Interviewer: The target is a bacterial purine nucleoside phosphorylase: MSLLEQCIIPEWPAPKNVRALQTTRNGGISAAPYDSFNLSSYVGDDPVAVTRNRELLQTVLPGEPLWLQQVHGITVADADHATQPVKADASISSQPGSVCVAMTADCLPVLLCNDRGSVVSAVHAGWRGLCDGVIEQTAYAMDEPGHALMAWMGPAIGANAFEVGDEVRAEFIAKNPQAAAAFRQNLPGKWLADIYHLARLRLSDLGITRVYGGGLCTYTDSKKFFSFRRDNVTGRMGTFIWLEQ

The starting binder is a nanobody, numbered sequentially along its chain: QVQLVESGGGLVQTGDSLRLSCAASGRTYLLLTMGWFRQAPGKERELVAAIKVFSGRPYYADFAKGRFTISRDNAKNMLYLRMSSLKPEDTAVYYCAASDGVPREDAAESYDYWGQGTQVTVSS

Backbone model:
Amino acid sequence: MSLLEQCIIPEWPAPKNVRALQTTRNGGISAAPYDSFNLSSYVGDDPVAVTRNRELLQTVLPGEPLWLQQVHGITVADADHATQPVKADASISSQPGSVCVAMTADCLPVLLCNDRGSVVSAVHAGWRGLCDGVIEQTAYAMDEPGHALMAWMGPAIGANAFEVGDEVRAEFIAKNPQAAAAFRQNLPGKWLADIYHLARLRLSDLGITRVYGGGLCTYTDSKKFFSFRRDNVTGRMGTFIWLEQ
Amino acid sequence: QVQLVESGGGLVQTGDSLRLSCAASGRTYLLLTMGWFRQAPGKERELVAAIKVFSGRPYYADFAKGRFTISRDNAKNMLYLRMSSLKPEDTAVYYCAASDGVPREDAAESYDYWGQGTQVTVSS
Repeated sequence: MSLLEQCIIPEWPAPKNVRALQTTRNGGISAAPYDSFNLSSYVGDDPVAVTRNRELLQTVLPGEPLWLQQVHGITVADADHATQPVKADASISSQPGSVCVAMTADCLPVLLCNDRGSVVSAVHAGWRGLCDGVIEQTAYAMDEPGHALMAWMGPAIGANAFEVGDEVRAEFIAKNPQAAAAFRQNLPGKWLADIYHLARLRLSDLGITRVYGGGLCTYTDSKKFFSFRRDNVTGRMGTFIWLEQ
Repeated sequence: QVQLVESGGGLVQTGDSLRLSCAASGRTYLLLTMGWFRQAPGKERELVAAIKVFSGRPYYADFAKGRFTISRDNAKNMLYLRMSSLKPEDTAVYYCAASDGVPREDAAESYDYWGQGTQVTVSS
């Protein structure tokens, strides 16, 4: 099965020149516990394997992605002009051939584009960055009204697996009381969080109501996805977006 | 770390035009907003104009609308302020400012990086 057949193509009404790709754990050469398509050089995998996996990926991408040193913050990098290394949790592009990426193994990847197909972004939204406003920072940089934007949510840890403490729930509720609906108590002081629901709330506050994807669980589907919460030492998937000419 | 260096200030007469420049260096690819502020003797620093780095959309203080133009050359990391129909009340030190977070455009405290300033003096 080819690399492309192992990937997920976002199903969303993006302009034809907006291209996007979601990798899975499959289609690469990494050995356990990173088997097989690990894209991160920061997780302890063989650097030769990571290089080879990234080379395979470049056969389907128009150029080298702006790989980020993700720090669970809210900083947005300009993928058209940045030079690595870059500490950021989101990137934005308006030039054909520049590739934005978010790397994850449970954290929420979010892709954004506008109706004109003139600007794209990729966002790494762990719970801290999501709560602190990484989506809002990215939307600010895109400079489009919310109704002109659409979002695609890639595979993240699902609501039946994402256990968090009272402190995480309290932080989200402090931002928006409606966030309480995204948490279900399963043990004293422990909650199951729906990070997809939390992201939809943040997107809705920005006027971004065209939201696609979601509904997957990286923890549960161990054949298809890396999960940090499940496996601890594991690889990272990539969520990519770029403009064609 | 971003460094900002202004140039182009000087002494001009009422009605003249002047273009200020600001060279940005360092981690400029993280910037979201750049702007020009000014401070006249005995007054607080006030916004002149701001620009969203990625989109190029400008925002102007009321006194600047119609007389001043902010622009940016992304390839050269240059910010410009073209000022026309200058008046004595435009006399001030003009500062280049930038932010890598979302600022309130008119709130000086929300900008992270500042230049040293360039003096503009408009004689009557």

Where do they meet?

Designer: On the target's strand residues Val76 to Asp78 and Ile92, helix residues Gln137 and Tyr140, and nearby loops, including Asp143. The structures are computed, as is every effect on binding; none is measured.

Interviewer: In the binder's CDR2, Lys52 lies against the target's Tyr140 and forms a salt bridge with Asp143. What is arginine in its place likely to do to binding?

Designer: Likely nothing, so lysine stays. Arginine keeps both contacts and adds a hydrogen bond to Tyr140's backbone. Either positive side chain seems to serve.

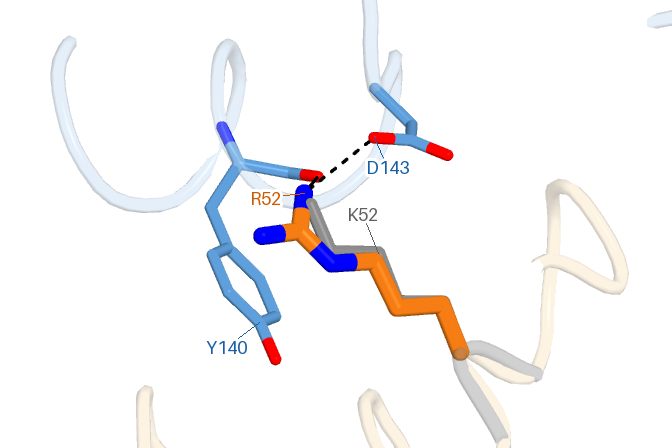
Arginine in place of Lys52 beside target Tyr140 and Asp143, with the old side chain gray, the new orange and the target blue. Throughout, dashed lines are the polar contacts of just the one model drawn; the text counts only contacts that most of the models share.

Interviewer: Next come threonine in place of CDR1's Leu30, which touches the target's Thr75 and Ala77, and isoleucine in place of CDR3's Gly101, which grazes Gln137. Does binding rise?

Designer: Yes, it is predicted to rise, and this mutant becomes the running best. Threonine keeps leucine's partners, while isoleucine brushes the target's Ile74 and Gln137. The contacts change too little to explain the gain or credit either edit.

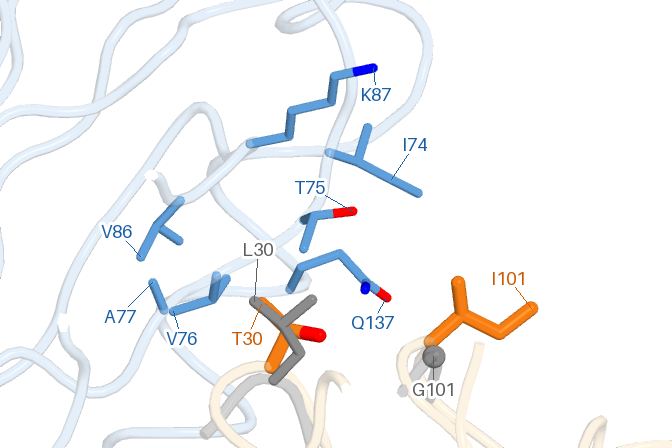
Threonine in place of Leu30 and isoleucine in place of Gly101, with target Ile74 to Ala77 and Gln137.

Interviewer: CDR3's Val102 rests on the target's Gln137 and Tyr140, its backbone hydrogen-bonded to Gln137. What's the binding outcome of arginine there?

Designer: A predicted improvement, and it carries forward. The backbone bond and Tyr140 contact remain, while packing on Gln137 goes. Arginine may suit the aromatic ring or the acidic Glu136 nearby, though no new salt bridge appears.

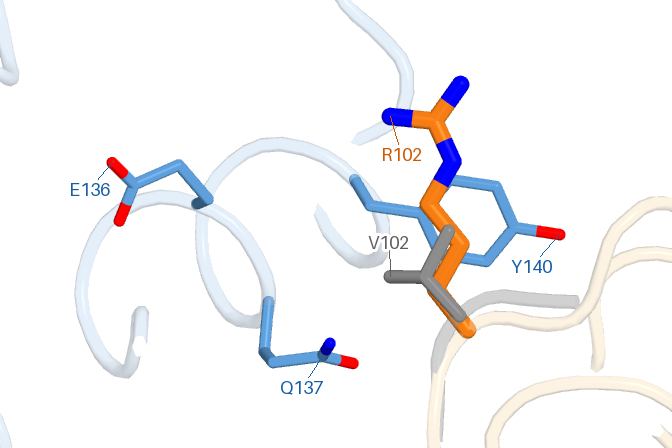
Arginine in place of Val102, with target Glu136, Gln137 and Tyr140.

Interviewer: The binder's Thr30 now sits against the target's Thr75, Val76 and Ala77. Does isoleucine in its place hurt?

Designer: No, predicted binding is essentially unchanged, and threonine stays. Isoleucine touches only Thr75, while the binder's Pro103 settles against Tyr140. Extra hydrophobicity here apparently buys nothing.

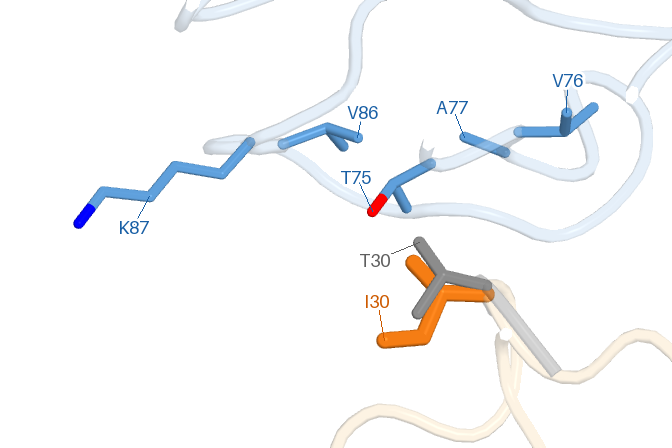
Isoleucine in place of Thr30, with target Thr75, Val76 and Ala77.

Interviewer: CDR2's Lys52 and Arg57 both form salt bridges with the target's Asp143. Any benefit from histidine in place of Lys52 and asparagine in place of Arg57?

Designer: None; the pair is a large predicted liability. Histidine contacts Tyr140, Ala141 and Asp143, and asparagine hydrogen-bonds to Asp143, but both salt bridges vanish. The binder's Glu105 also loses its hydrogen bond to Tyr140. Removing positive charge around the aspartate is the likeliest cause.

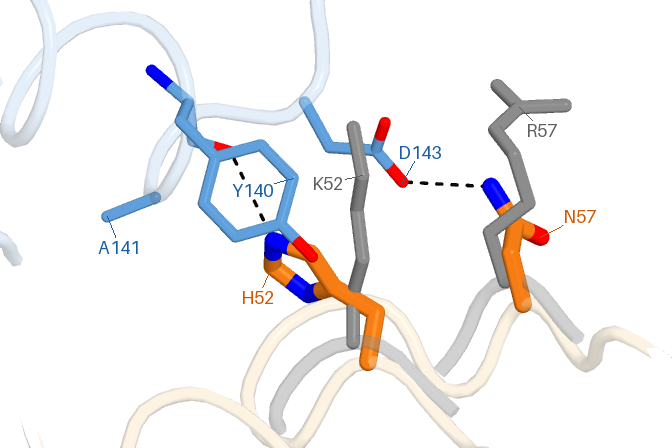
Histidine in place of Lys52 and asparagine in place of Arg57, with target Tyr140, Ala141 and Asp143.

Interviewer: Also in CDR2, Phe54 lies on the target's Asp78 and Ile92, and Ser55 hydrogen-bonds to Asp143. Do histidine in place of Phe54 and tyrosine in place of Ser55 strengthen the hold?

Designer: No, predicted binding gets far weaker. The mutant cannot be placed reliably on the target, so its contacts are unknown. Histidine is more polar than phenylalanine and tyrosine much bulkier than serine; either could be responsible.

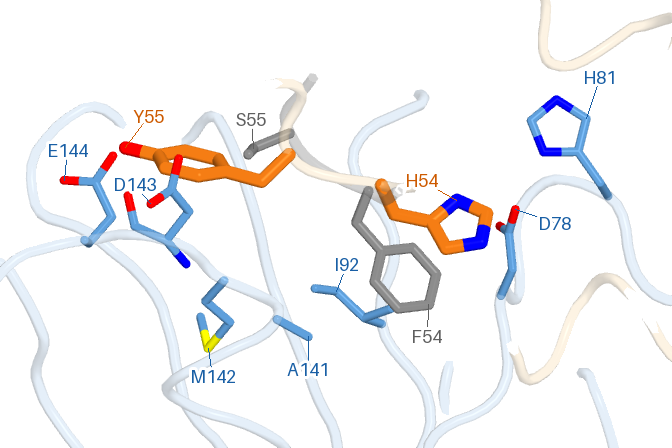
Histidine in place of Phe54 and tyrosine in place of Ser55, overlaid on the earlier pose near target Asp78, Ile92 and Asp143.

Interviewer: In the running best, Ile101 leans on the target's Ile74. What is leucine in its place likely to do?

Designer: Likely nothing, so isoleucine remains. Leucine meets Ile74 too, and the binder's Pro103 picks up Tyr140. This hydrophobic contact seems indifferent to where the side chain branches.

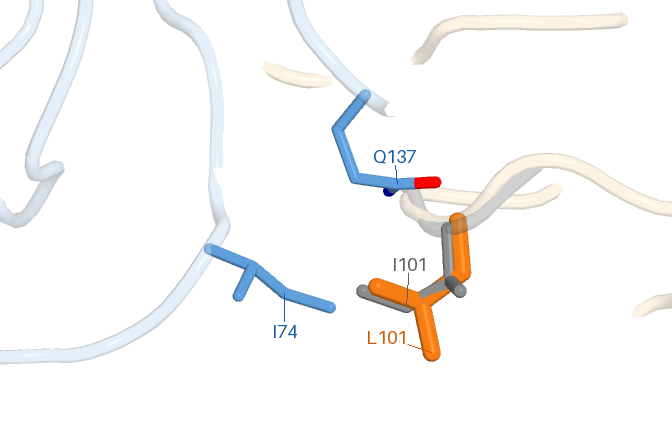
Leucine in place of Ile101, with target Ile74 and Gln137.

Interviewer: CDR1's Thr33 hydrogen-bonds to the target's Tyr140, and Arg57 pairs with Asp143. Does binding rise with glutamine in place of Thr33 and tyrosine in place of Arg57?

Designer: No, it is predicted to fall sharply. Glutamine keeps the bond to Tyr140, though the binder's Glu105 loses its own, and tyrosine hardly reaches Asp143. I suspect the missing salt bridge, without clearing the longer glutamine.

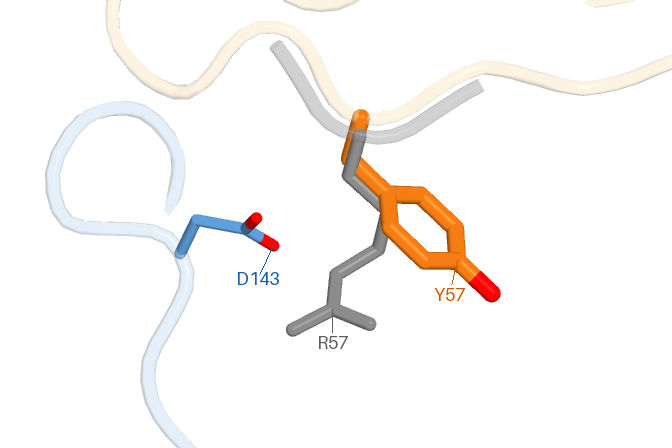
Tyrosine in place of Arg57, with target Asp143.

Interviewer: Take tyrosine in place of Phe54, on the target's Asp78 and Ile92, with glutamine in place of CDR3's Glu105, which bonds to Tyr140. What's the binding outcome?

Designer: A predicted reduction. Tyrosine keeps the packing, extends it to Ser93 and Ser94, and hydrogen-bonds to Asp80 and Ser94's backbone. Glutamine only skims Tyr140. Burying a hydroxyl may cost more than its bonds repay, but the edits aren't separated.

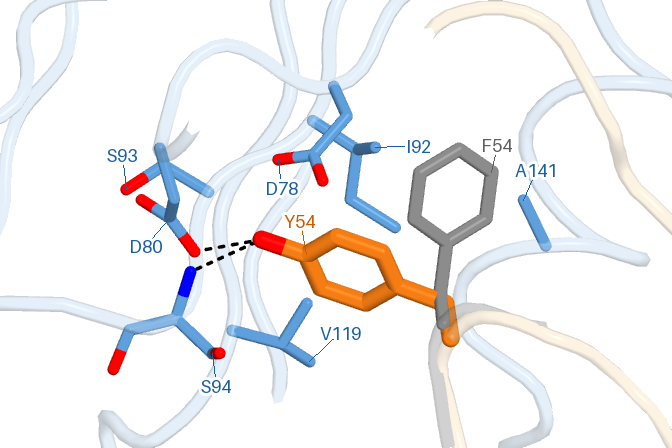
Tyrosine in place of Phe54, with target Asp78, Asp80 and Ile92 to Ser94.

Interviewer: CDR1's Leu32 rests on the target's Tyr140, and Ser55 bonds to Asp143. Do phenylalanine in place of Leu32 and aspartate in place of Ser55 hurt?

Designer: Yes, badly, in the prediction, and no trustworthy pose emerges. Aspartate could repel Asp143, and phenylalanine could crowd Tyr140, but both explanations are guesses.

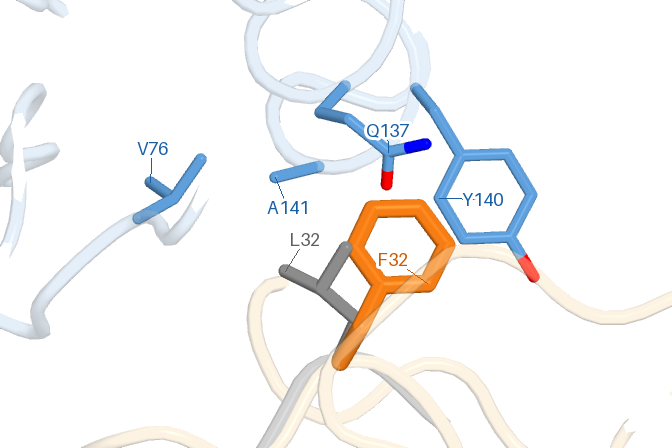
Phenylalanine in place of Leu32, overlaid on the earlier pose near target Gln137, Tyr140 and Ala141.

Interviewer: Any benefit from tryptophan in place of Phe54, over the target's Asp78 and Ile92, plus asparagine in place of Arg57, Asp143's partner?

Designer: None; modelled binding is far worse. Tryptophan spreads onto Asp80, Ser93 and Ala141. Asparagine trades the salt bridge for a hydrogen bond, and the binder's Glu105 again releases Tyr140. Bulk, lost charge or both could be at fault.

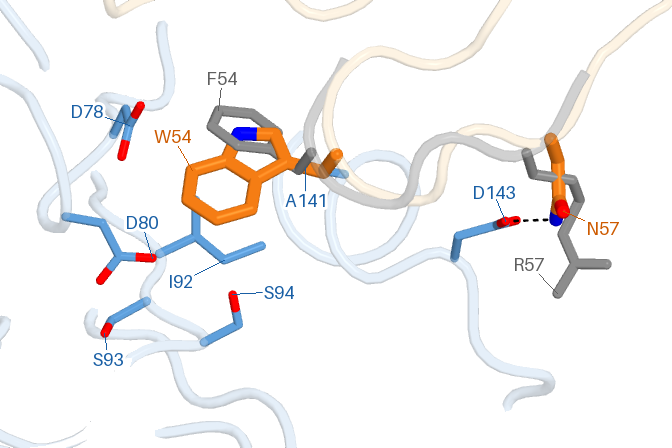
Tryptophan in place of Phe54 and asparagine in place of Arg57, with target Asp78, Asp80, Ile92 and Asp143.

Interviewer: Does tryptophan in place of Phe54 alone, at that same Asp78 and Ile92 patch, strengthen the hold?

Designer: No, predicted binding gets far weaker even with Arg57 intact. Tryptophan adds contacts with the target's Asp80, Ser93 and Ser94, yet probably fits less comfortably. This edit suffices for a large loss, so the previous mutant says little about asparagine.

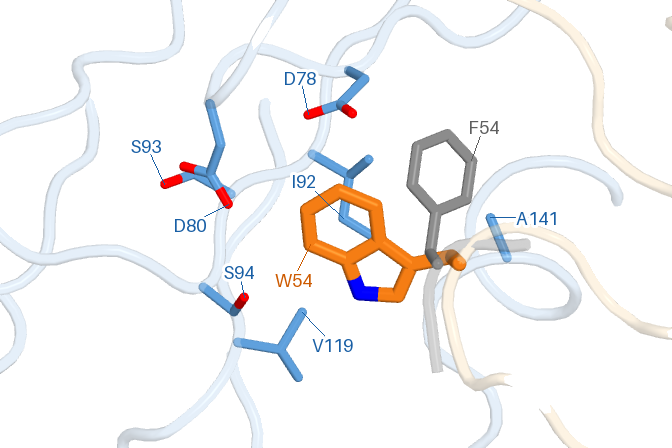
Tryptophan in place of Phe54, with target Asp78, Asp80 and Ile92 to Ser94.

Interviewer: In CDR3, Asp100 has no steady contact, while Glu105 bonds to the target's Tyr140. What are glutamate in place of Asp100 and isoleucine in place of Glu105 likely to do?

Designer: Likely enhance binding, and both join the running best. Glu100 makes a backbone hydrogen bond to the target's Gln137, Ile105 scarcely touches Tyr140, and Pro103 packs against that ring. The loop may seat better, though neither edit is isolated. Glu105's bond is dispensable here, making it a doubtful explanation for earlier losses.

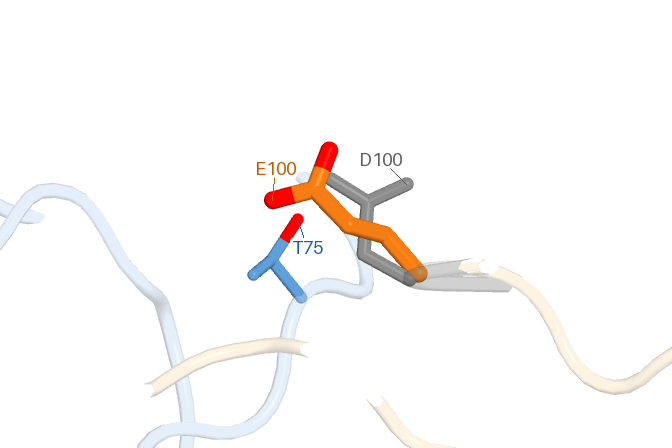
Glutamate in place of Asp100, with target Thr75.

Interviewer: Does binding rise with phenylalanine in place of Thr30, which lies along the target's Thr75, Val76 and Ala77?

Designer: No, it is predicted to fall, so threonine stays. The ring reaches Val86 and Lys87 but leaves Val76. Since isoleucine is tolerated, size or shape seems a likelier problem than hydrophobicity.

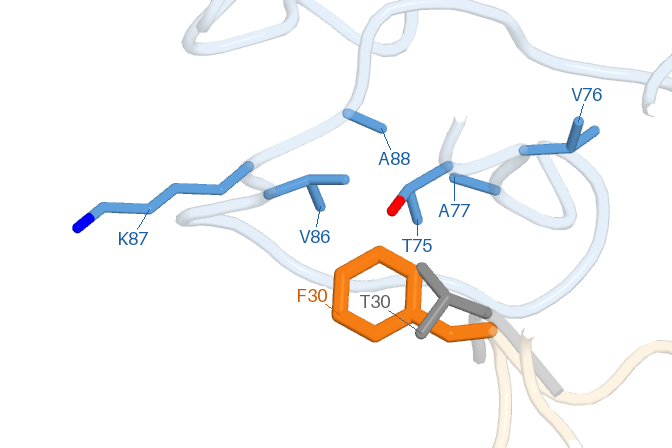
Phenylalanine in place of Thr30, with target Thr75 to Ala77, Val86 and Lys87.

Interviewer: Which design comes out best overall?

Designer: The one carrying Thr30, Glu100, Ile101, Arg102 and Ile105, with a confidently modelled interface and far better predicted binding than the start: QVQLVESGGGLVQTGDSLRLSCAASGRTYTLLTMGWFRQAPGKERELVAAIKVFSGRPYYADFAKGRFTISRDNAKNMLYLRMSSLKPEDTAVYYCAASEIRPRIDAAESYDYWGQGTQVTVSS

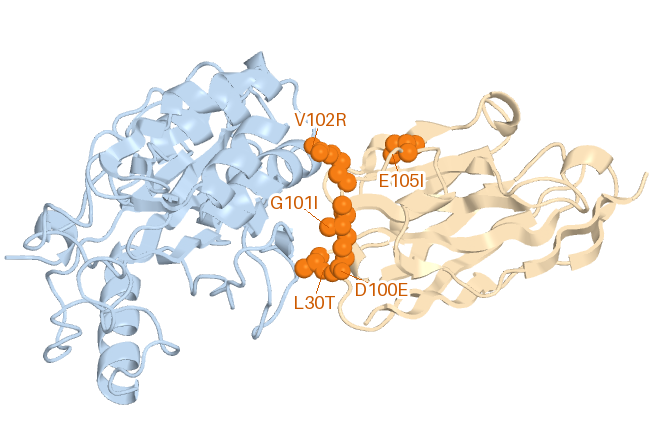
The final complex, with the target pale blue, the binder pale orange and the changed side chains as orange spheres.

Interviewer: What does this target want from a binder?

Designer: Around the target's Asp143, the predictions favor positive side chains at binder positions 52 and 57, with a small hydrogen-bonding serine at 55, though 55 and 57 change only alongside other edits. Against the target's Asp78 and Ile92, they favor phenylalanine at 54.

The target's Tyr140 is met by the binder's Leu32, Thr33, Lys52, Arg102 and Pro103, and its Gln137 by backbone bonds from 100 and 102. Isoleucine or leucine at 101 suits the target's Ile74. Threonine or isoleucine at 30 suits the stretch around Thr75, beside the backbone bond from the binder's Tyr29 to the target's Asp78.

The predictions argue against stripping the positive charge near Asp143, or putting tryptophan at 54 or phenylalanine at 30, however much more of the target those rings touch.